# Fitting a minibinder to the repressor of dicB

How does a small helical protein grip a surface where charged and oily groups sit side by side? Our site, on the Escherichia coli repressor protein of division inhibition gene dicB, mixes lysine and arginine with hydroxyl groups and nonpolar side chains. Covering nonpolar atoms is generally favorable, but polar groups that lose their water need new partners.

The target sequence is: MLKTDALLYFGSKTKLAQAAGIRLASLYSWKGDLVPEGRAMRLQEASGGELQYDPKVYDEYRKTKRAGRLNNENHS

Our 72-residue starting binder is: SEREQATQMFYDMVKELLKESPSIAKKYFLELLNLLIAFLNGKISHDEFMYRPELVNEAAQAEVEEEKAANQ

In silico complex, binder last:
């Protein structure tokens, strides 16, 4: 679930944070392009299914990020 | 950074309120700005800044909903 898609659906960062069950300030700690996986199912329900949680998206993200960190451990 | 995060949150709150109601945005703008300035000057903690503007924004959003209902 892309952060940009979730933001577009809910129309504001305030409404996105409410739908995700977090404080607004916590949104500004979200790194990367994806909604945190722990929030995606809640956002799917809040959007009536318009936003969809796909575990494969997060599995691939973690695989790519893990490979980059392990290969460049303390390098960059 | 915490300063960039705080500034961005203030900007987004004001921008969102302006889209909903310029009059309500004007009402709450100075309160939100003063909280940001207090944080940037070290007068309130980062934790306090993360909490207090959200309460102000919640009140402003509730007034936006009342205004919309009254204009129907």
């Amino acid at each position: 679930m892309l952060k940009t898609d979730a933001l577009l659906y809910f129309g504001s960062k305030t409404k996105l944070a409410q739908a995700a069950g977090i404080r607004l300030a916590s949104l500004y700690s979200w790194k990367g392009d994806l909604v945190p996986e722990g929030r995606a199912m809640r956002l799917q329900e809040a959007s009536g299914g318009e936003l969809q949680y796909d575990p494969k998206v997060y599995d691939e993200y973690r695989k790519t990020k893990r490979a980059g960190r392990l290969n460049n451990e303390n390098h960059s | 950074s915490e300063r960039e995060q705080a500034t961005q949150m203030f900007y987004d709150m004001v921008k969102e309120l302006l889209k909903e109601s310029p009059s309500i945005a004007k009402k709450y703008f100075l309160e939100l700005l003063n909280l940001l300035i207090a944080f940037l000057n070290g007068k309130i903690s980062h934790d306090e800044f993360m909490y207090r503007p959200e309460l102000v924004n919640e009140a402003a959003q509730a007034e936006v909903e009342e205004e919309k209902a009254a204009n129907q």

All the structures and outcomes here are computed predictions, and none is a laboratory measurement. We compare each variant with the reference, meaning the best design so far. At first that is the starting binder, which cannot be placed on the target with confidence.

## Q8W, M9L and E54L

With Q8W and M9L in binder helix 1 and E54L in helix 3, the modelled interface deteriorates. Neither design has a dependable placement, so contacts cannot tell us why. We keep the starting binder.

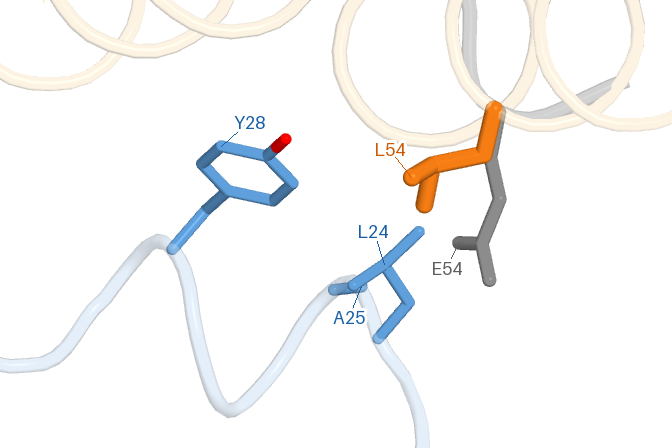
E54L near target Leu24, Ala25 and Tyr28, with the old binder laid onto the new pose, the old side chain gray, the new one orange and target residues blue. Each close-up shows one of several predicted models, with close polar atoms joined by dashes; the text goes by what most predictions agree on, which may be fewer bonds.

## P53A, E54D and Q61Y

Put P53A, E54D and Q61Y into helix 3, and the modelled interface improves. A defined arrangement emerges: binder Asp54 forms a salt bridge with target Arg23, hydrogen-bonds to the backbone of Leu24 and rests against Ala25. Binder Tyr61 leans on target Thr14. Ala53 makes no lasting contact, although removing a proline may steady the binder's helix. We cannot divide the credit, and all three enter the reference.

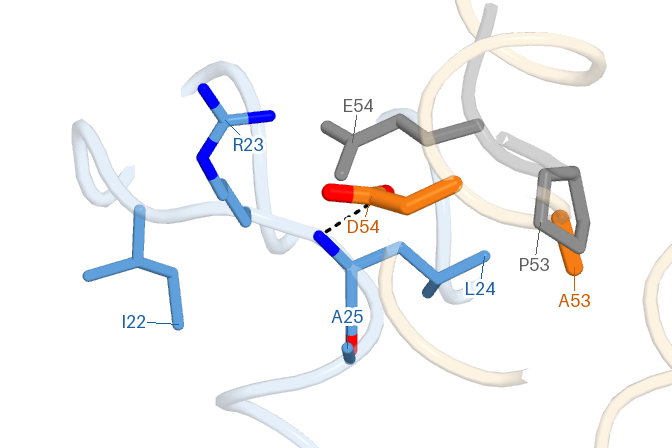
E54D and P53A, with target Ile22, Arg23, Leu24 and Ala25.

## L18F and Y61M

L18F with Y61M leaves the modelled interface about level. Binder position 18 stays out of steady contact, and Met61 only grazes target Thr14. Binder Asp12 gains packing against target Tyr28, while Glu16 and Asp54 lose hydrogen bonds to target Thr14 and Leu24, respectively. These shifts may offset one another. The reference stands.

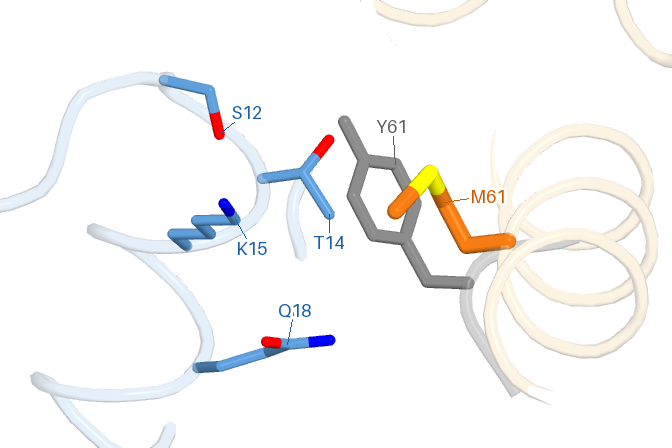
Y61M, with target Ser12, Thr14, Lys15 and Gln18.

## Q5T and K26E

After Q5T in helix 1 and K26E in helix 2, the modelled interface improves. Binder Thr5 still lies against target Tyr28 but lacks the glutamine's hydrogen bond to that backbone, and position 26 has no stable partner in either form. The contacts do not explain the gain. We carry both substitutions forward.

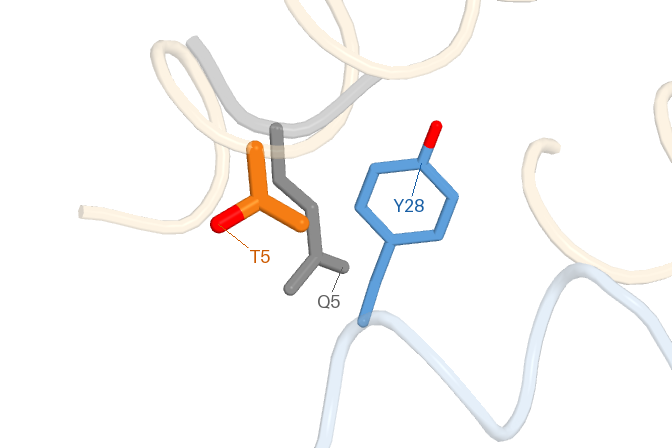
Q5T beside target Tyr28.

## M13W

M13W, alone in helix 1, makes the modelled interface deteriorate sharply. Binder Met13 nestles against target Leu24, a contact that tryptophan fails to keep. Binder Glu16 loses its hydrogen bonds to target Thr14, and Asp54 loses its salt bridge to target Arg23, though it gains a backbone hydrogen bond at Ala25. The rigid indole probably fits poorly and shifts the binder. Methionine stays.

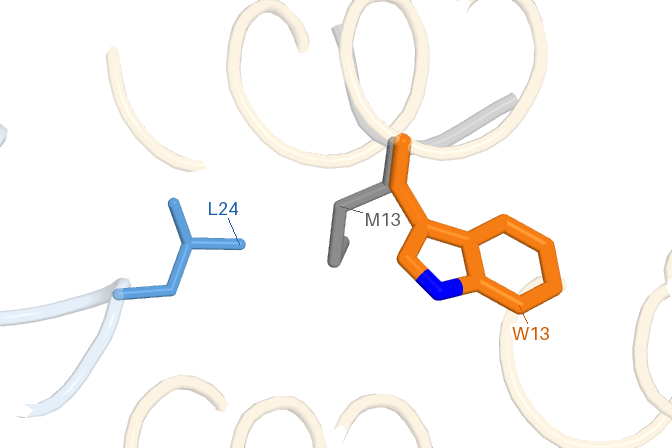
M13W beside target Leu24.

## T5E, D54K and A62R

Combining T5E, D54K and A62R brings a large deterioration, leaving no reliable placement. Binder Thr5 touches target Tyr28 in the reference, while Ala62 has no steady partner. D54K turns the acid facing target Arg23 into a base, so repulsion is a plausible cause, though it is not tested separately. We keep none of them.

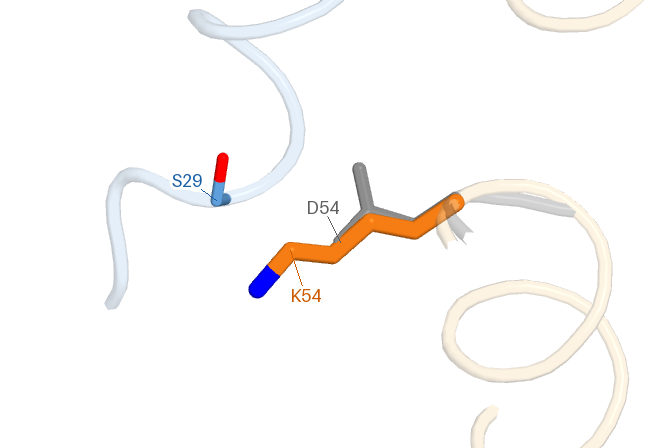
D54K and target Ser29, with the old binder superposed on the new pose.

## T5L and K15S

With T5L and K15S, both in helix 1, the modelled interface is essentially unchanged. Binder Leu5 merely brushes target Tyr28, and binder position 15 holds no contact before or after. Close packing at position 5 may therefore be dispensable. We stay with the reference.

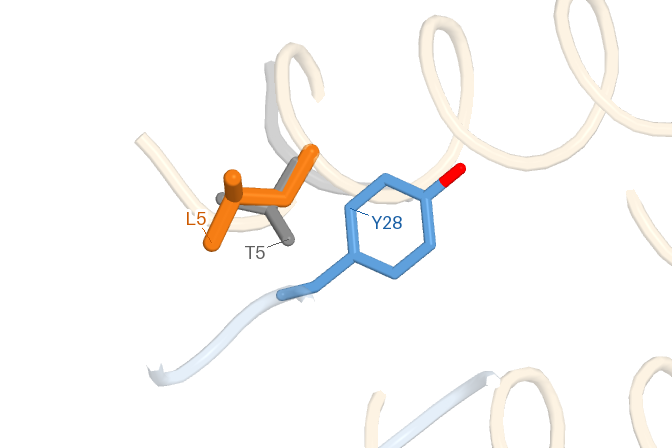
T5L beside target Tyr28.

## M50L and Y61L

Under M50L and Y61L, the modelled interface deteriorates greatly, and the binder's position becomes uncertain. In the reference, helix 3 lays Met50 across target Ala25 and Tyr28, and Tyr61 against target Thr14. Leucine is hydrophobic too, but may reproduce neither methionine's flexible reach nor tyrosine's flat face. Either substitution could be responsible, and both are dropped.

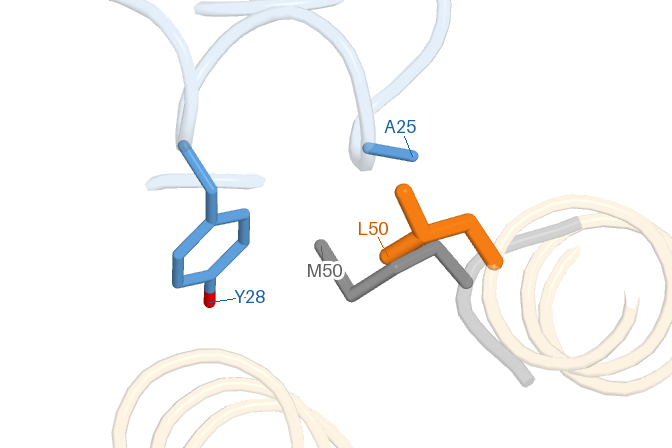
M50L, with target Ala25 and Tyr28.

## E16T, L55E and E58N

E16T, L55E and E58N together cause a steep deterioration, with no trustworthy complex. Binder Glu16 normally sits against target Ser12 and Lys13, hydrogen-bonding to the backbone of Lys13 and Thr14 and to the Thr14 side chain. A short, neutral threonine seems unlikely to do that job. Binder Leu55 and Glu58 only skim target Arg23, making E16T the likeliest suspect. The reference holds.

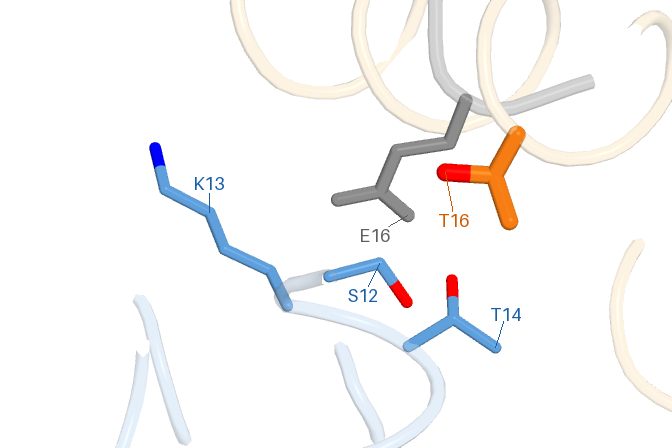
E16T, with target Ser12, Lys13 and Thr14.

## T5E, Q8E and D54E

When T5E, Q8E and D54E arrive together, the modelled interface deteriorates severely and loses its defined arrangement. In the reference, Thr5 meets target Tyr28, Gln8 lightly touches target Lys13 and Tyr28, and Asp54 engages the target from Arg23 to Ala25. D54E preserves charge, but its extra methylene might misplace the carboxylate. With the cause unresolved, we discard the variant.

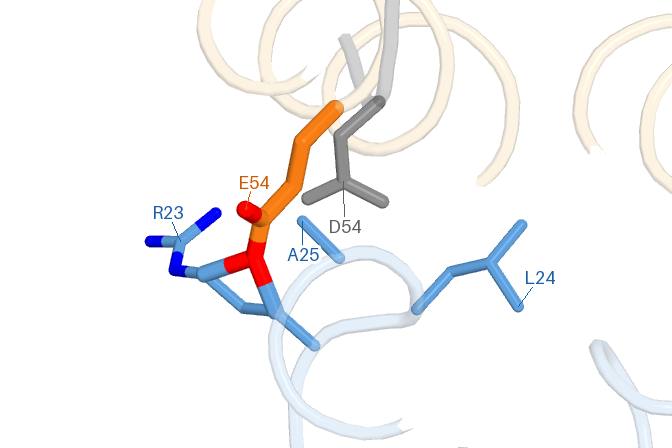
D54E, with target Arg23, Leu24 and Ala25.

## M9W

The single substitution M9W produces a large deterioration, and the binder can no longer be placed reliably. Its Met9 reaches from helix 1 to target Leu24, Ala25 and Tyr28. A flexible chain can follow that uneven surface, whereas a broad ring system probably cannot. We retain Met9.

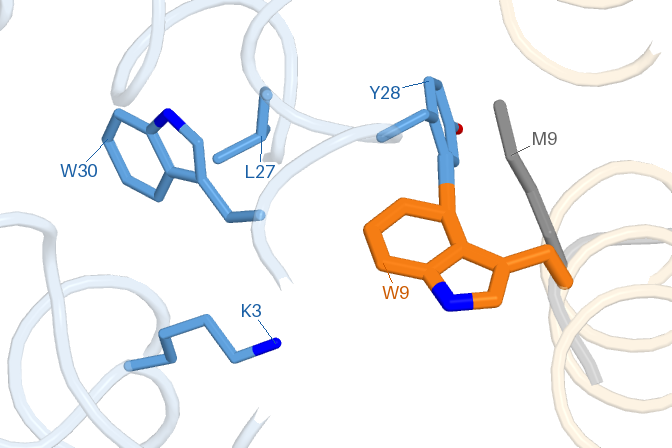
M9W with target Lys3, Leu27, Tyr28 and Trp30, the old binder overlaid on the new pose.

## L55K and Y61W

With L55K and Y61W in helix 3, the modelled interface deteriorates heavily, leaving no clear docking position. Lysine adds positive charge where binder Leu55 grazes target Arg23, and tryptophan enlarges the ring that meets target Thr14. Repulsion, crowding or both could be at work. Neither substitution is kept.

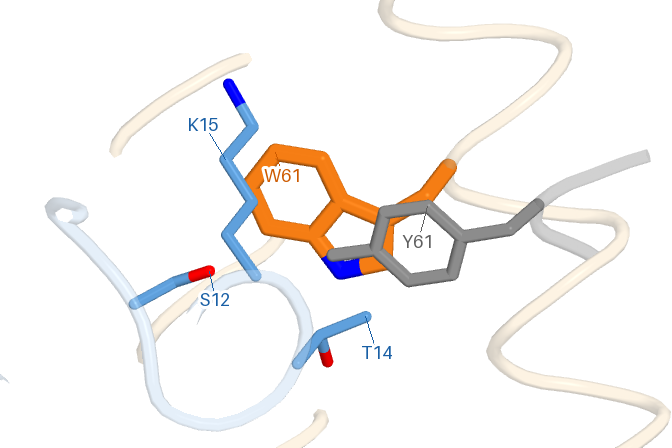
Y61W, with target Ser12, Thr14 and Lys15.

## D12K, E16G and E20V

Introduce D12K, E16G and E20V, and the modelled interface deteriorates drastically, with no convincing placement. This variant strips an acidic stripe from helix 1. Binder Asp12 pairs with target Lys13 and hydrogen-bonds to Tyr28, binder Glu16 holds the target backbone at Lys13 and Thr14, and binder Glu20 pairs with target Lys15. The stripe appears to matter as a group, and it stays in the reference.

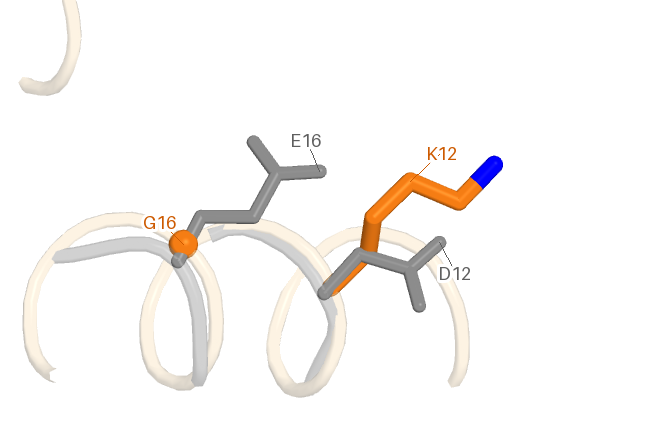
E16G and D12K, with the old binder laid onto the new pose and no target residue near enough to draw.

## M50V

M50V makes the modelled interface deteriorate. Binder Val50 still reaches target Ala25 but no longer Tyr28. Although binder Gln8 gains packing against that tyrosine, Met9 loses it at target Leu24, and Asp54 at target Ala25. Valine seems too short to span the patch, so Met50 remains.

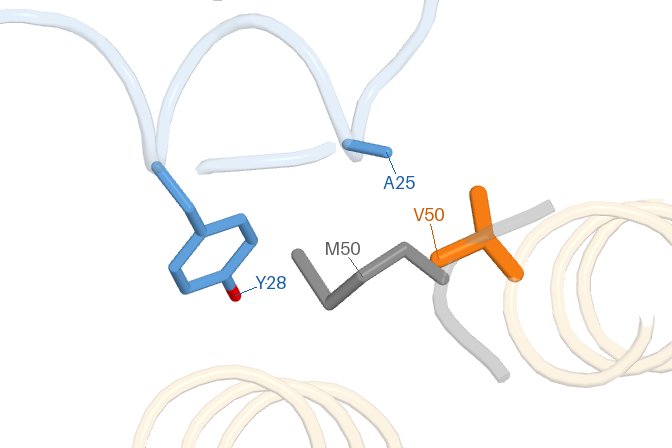
M50V, with target Ala25 and Tyr28.

## K15S, A59I and E66A

With K15S in helix 1 and A59I and E66A in helix 3, the modelled interface improves slightly. None of these binder positions touches the target consistently, before or after, so the contacts offer no explanation. All three join the reference.

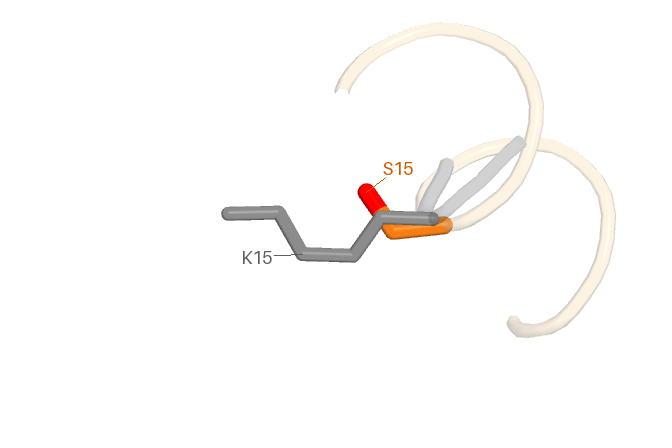
K15S, with no target residue close enough to show.

## T5V, M9L and E16I

T5V, M9L and E16I lead to a major deterioration and an uncertain placement. Binder positions 5 and 9 both meet target Tyr28 in the reference, so their new shapes may disturb the packing. Isoleucine's side chain also cannot make the hydrogen bonds that binder Glu16 offers target Lys13 and Thr14. We cannot separate these effects, and we set the variant aside.

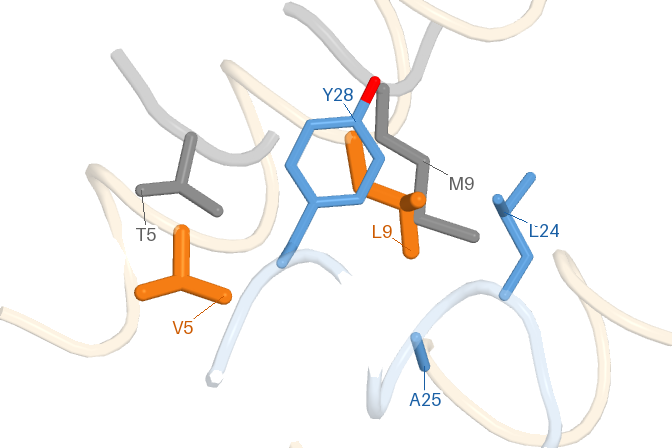
M9L and T5V, with target Leu24, Ala25 and Tyr28.

## Q8E

On making Q8E alone, we find that the modelled interface improves. Where binder Gln8 makes only glancing contact, Glu8 forms a salt bridge with target Lys13 and settles against Tyr28. Binder Asp54 also gains a hydrogen bond to the target's Ala25 backbone. Adding charge with little change in shape probably suits the nearby lysine. This suggests that T5E or D54E drove the earlier loss involving Q8E, although the background differs. Glu8 is carried forward.

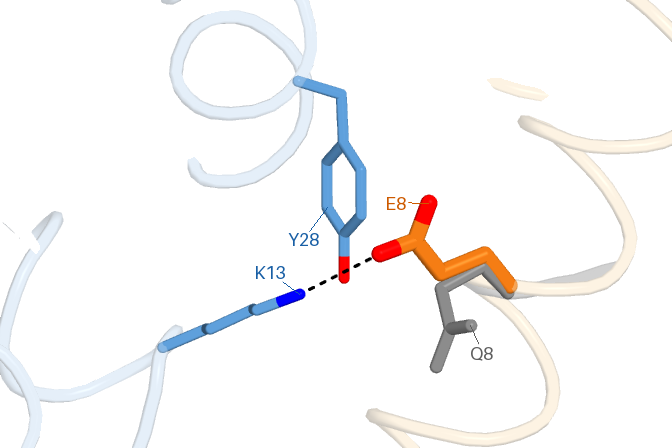
Q8E, with target Lys13 and Tyr28.

## M9Y, Y61S and K68D

Following M9Y, Y61S and K68D, the modelled interface deteriorates sharply, and no dependable arrangement remains. K68D might be expected to relieve repulsion from target Lys15. But M9Y puts a ring where methionine fits the nonpolar patch, and Y61S removes the ring beside target Thr14, which could outweigh any benefit. The reference is unchanged.

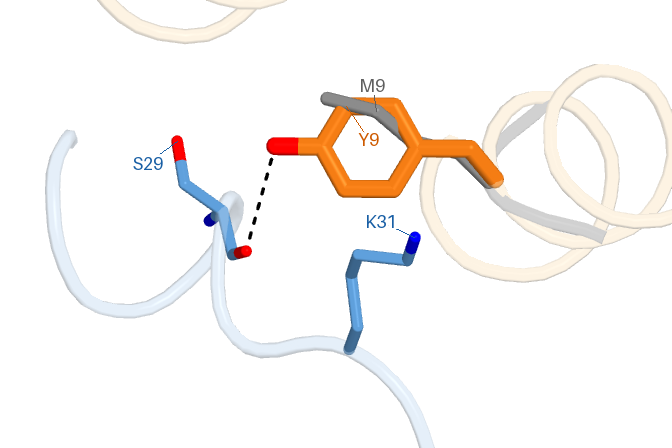
M9Y with target Ser29 and Lys31, the old binder superposed on the new pose.

## What this target wants from a binder

The best design overall carries Q5T, Q8E, K15S, K26E, P53A, E54D, A59I, Q61Y and E66A. Its modelled interface is greatly improved over the start and is predicted with moderate confidence.

Its sequence is: SERETATEMFYDMVSELLKESPSIAEKYFLELLNLLIAFLNGKISHDEFMYRADLVNEIAYAEVEAEKAANQ

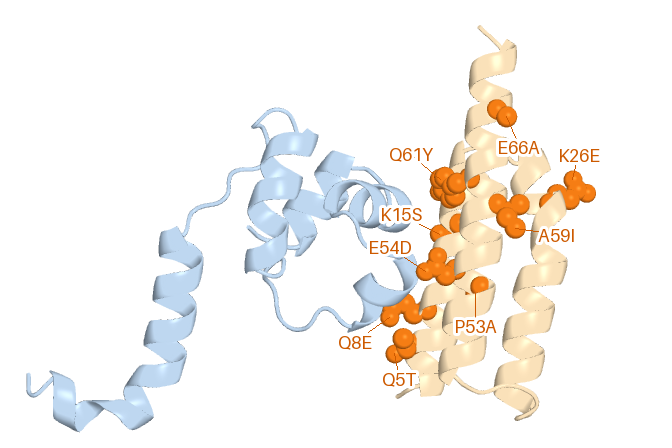
The whole final complex, with the target pale blue, the binder pale orange and side chains that differ from the start as orange spheres.

The predictions favor acids facing the target's bases. On binder helix 1, Glu8 and Asp12 pair with target Lys13, Glu20 pairs with target Lys15, and Glu16 hydrogen-bonds around target Thr14. On helix 3, Asp54 and Glu58 pair with target Arg23 in the final model, and the short aspartate also engages the neighboring backbone.

They also favor flexible nonpolar side chains, the binder's Met9, Met13 and Met50, over the target patch of Leu24, Ala25 and Tyr28. Binder Tyr61 and Asn57 add packing and a hydrogen bond, respectively, at target Thr14, while position 5 appears to tolerate threonine or leucine.

The clearest things to avoid, because they are tested alone, are tryptophan at binder position 9 or 13 and valine at 50. Removing or reversing the interface acids also looks unfavorable in the predictions, though that evidence comes from combined substitutions.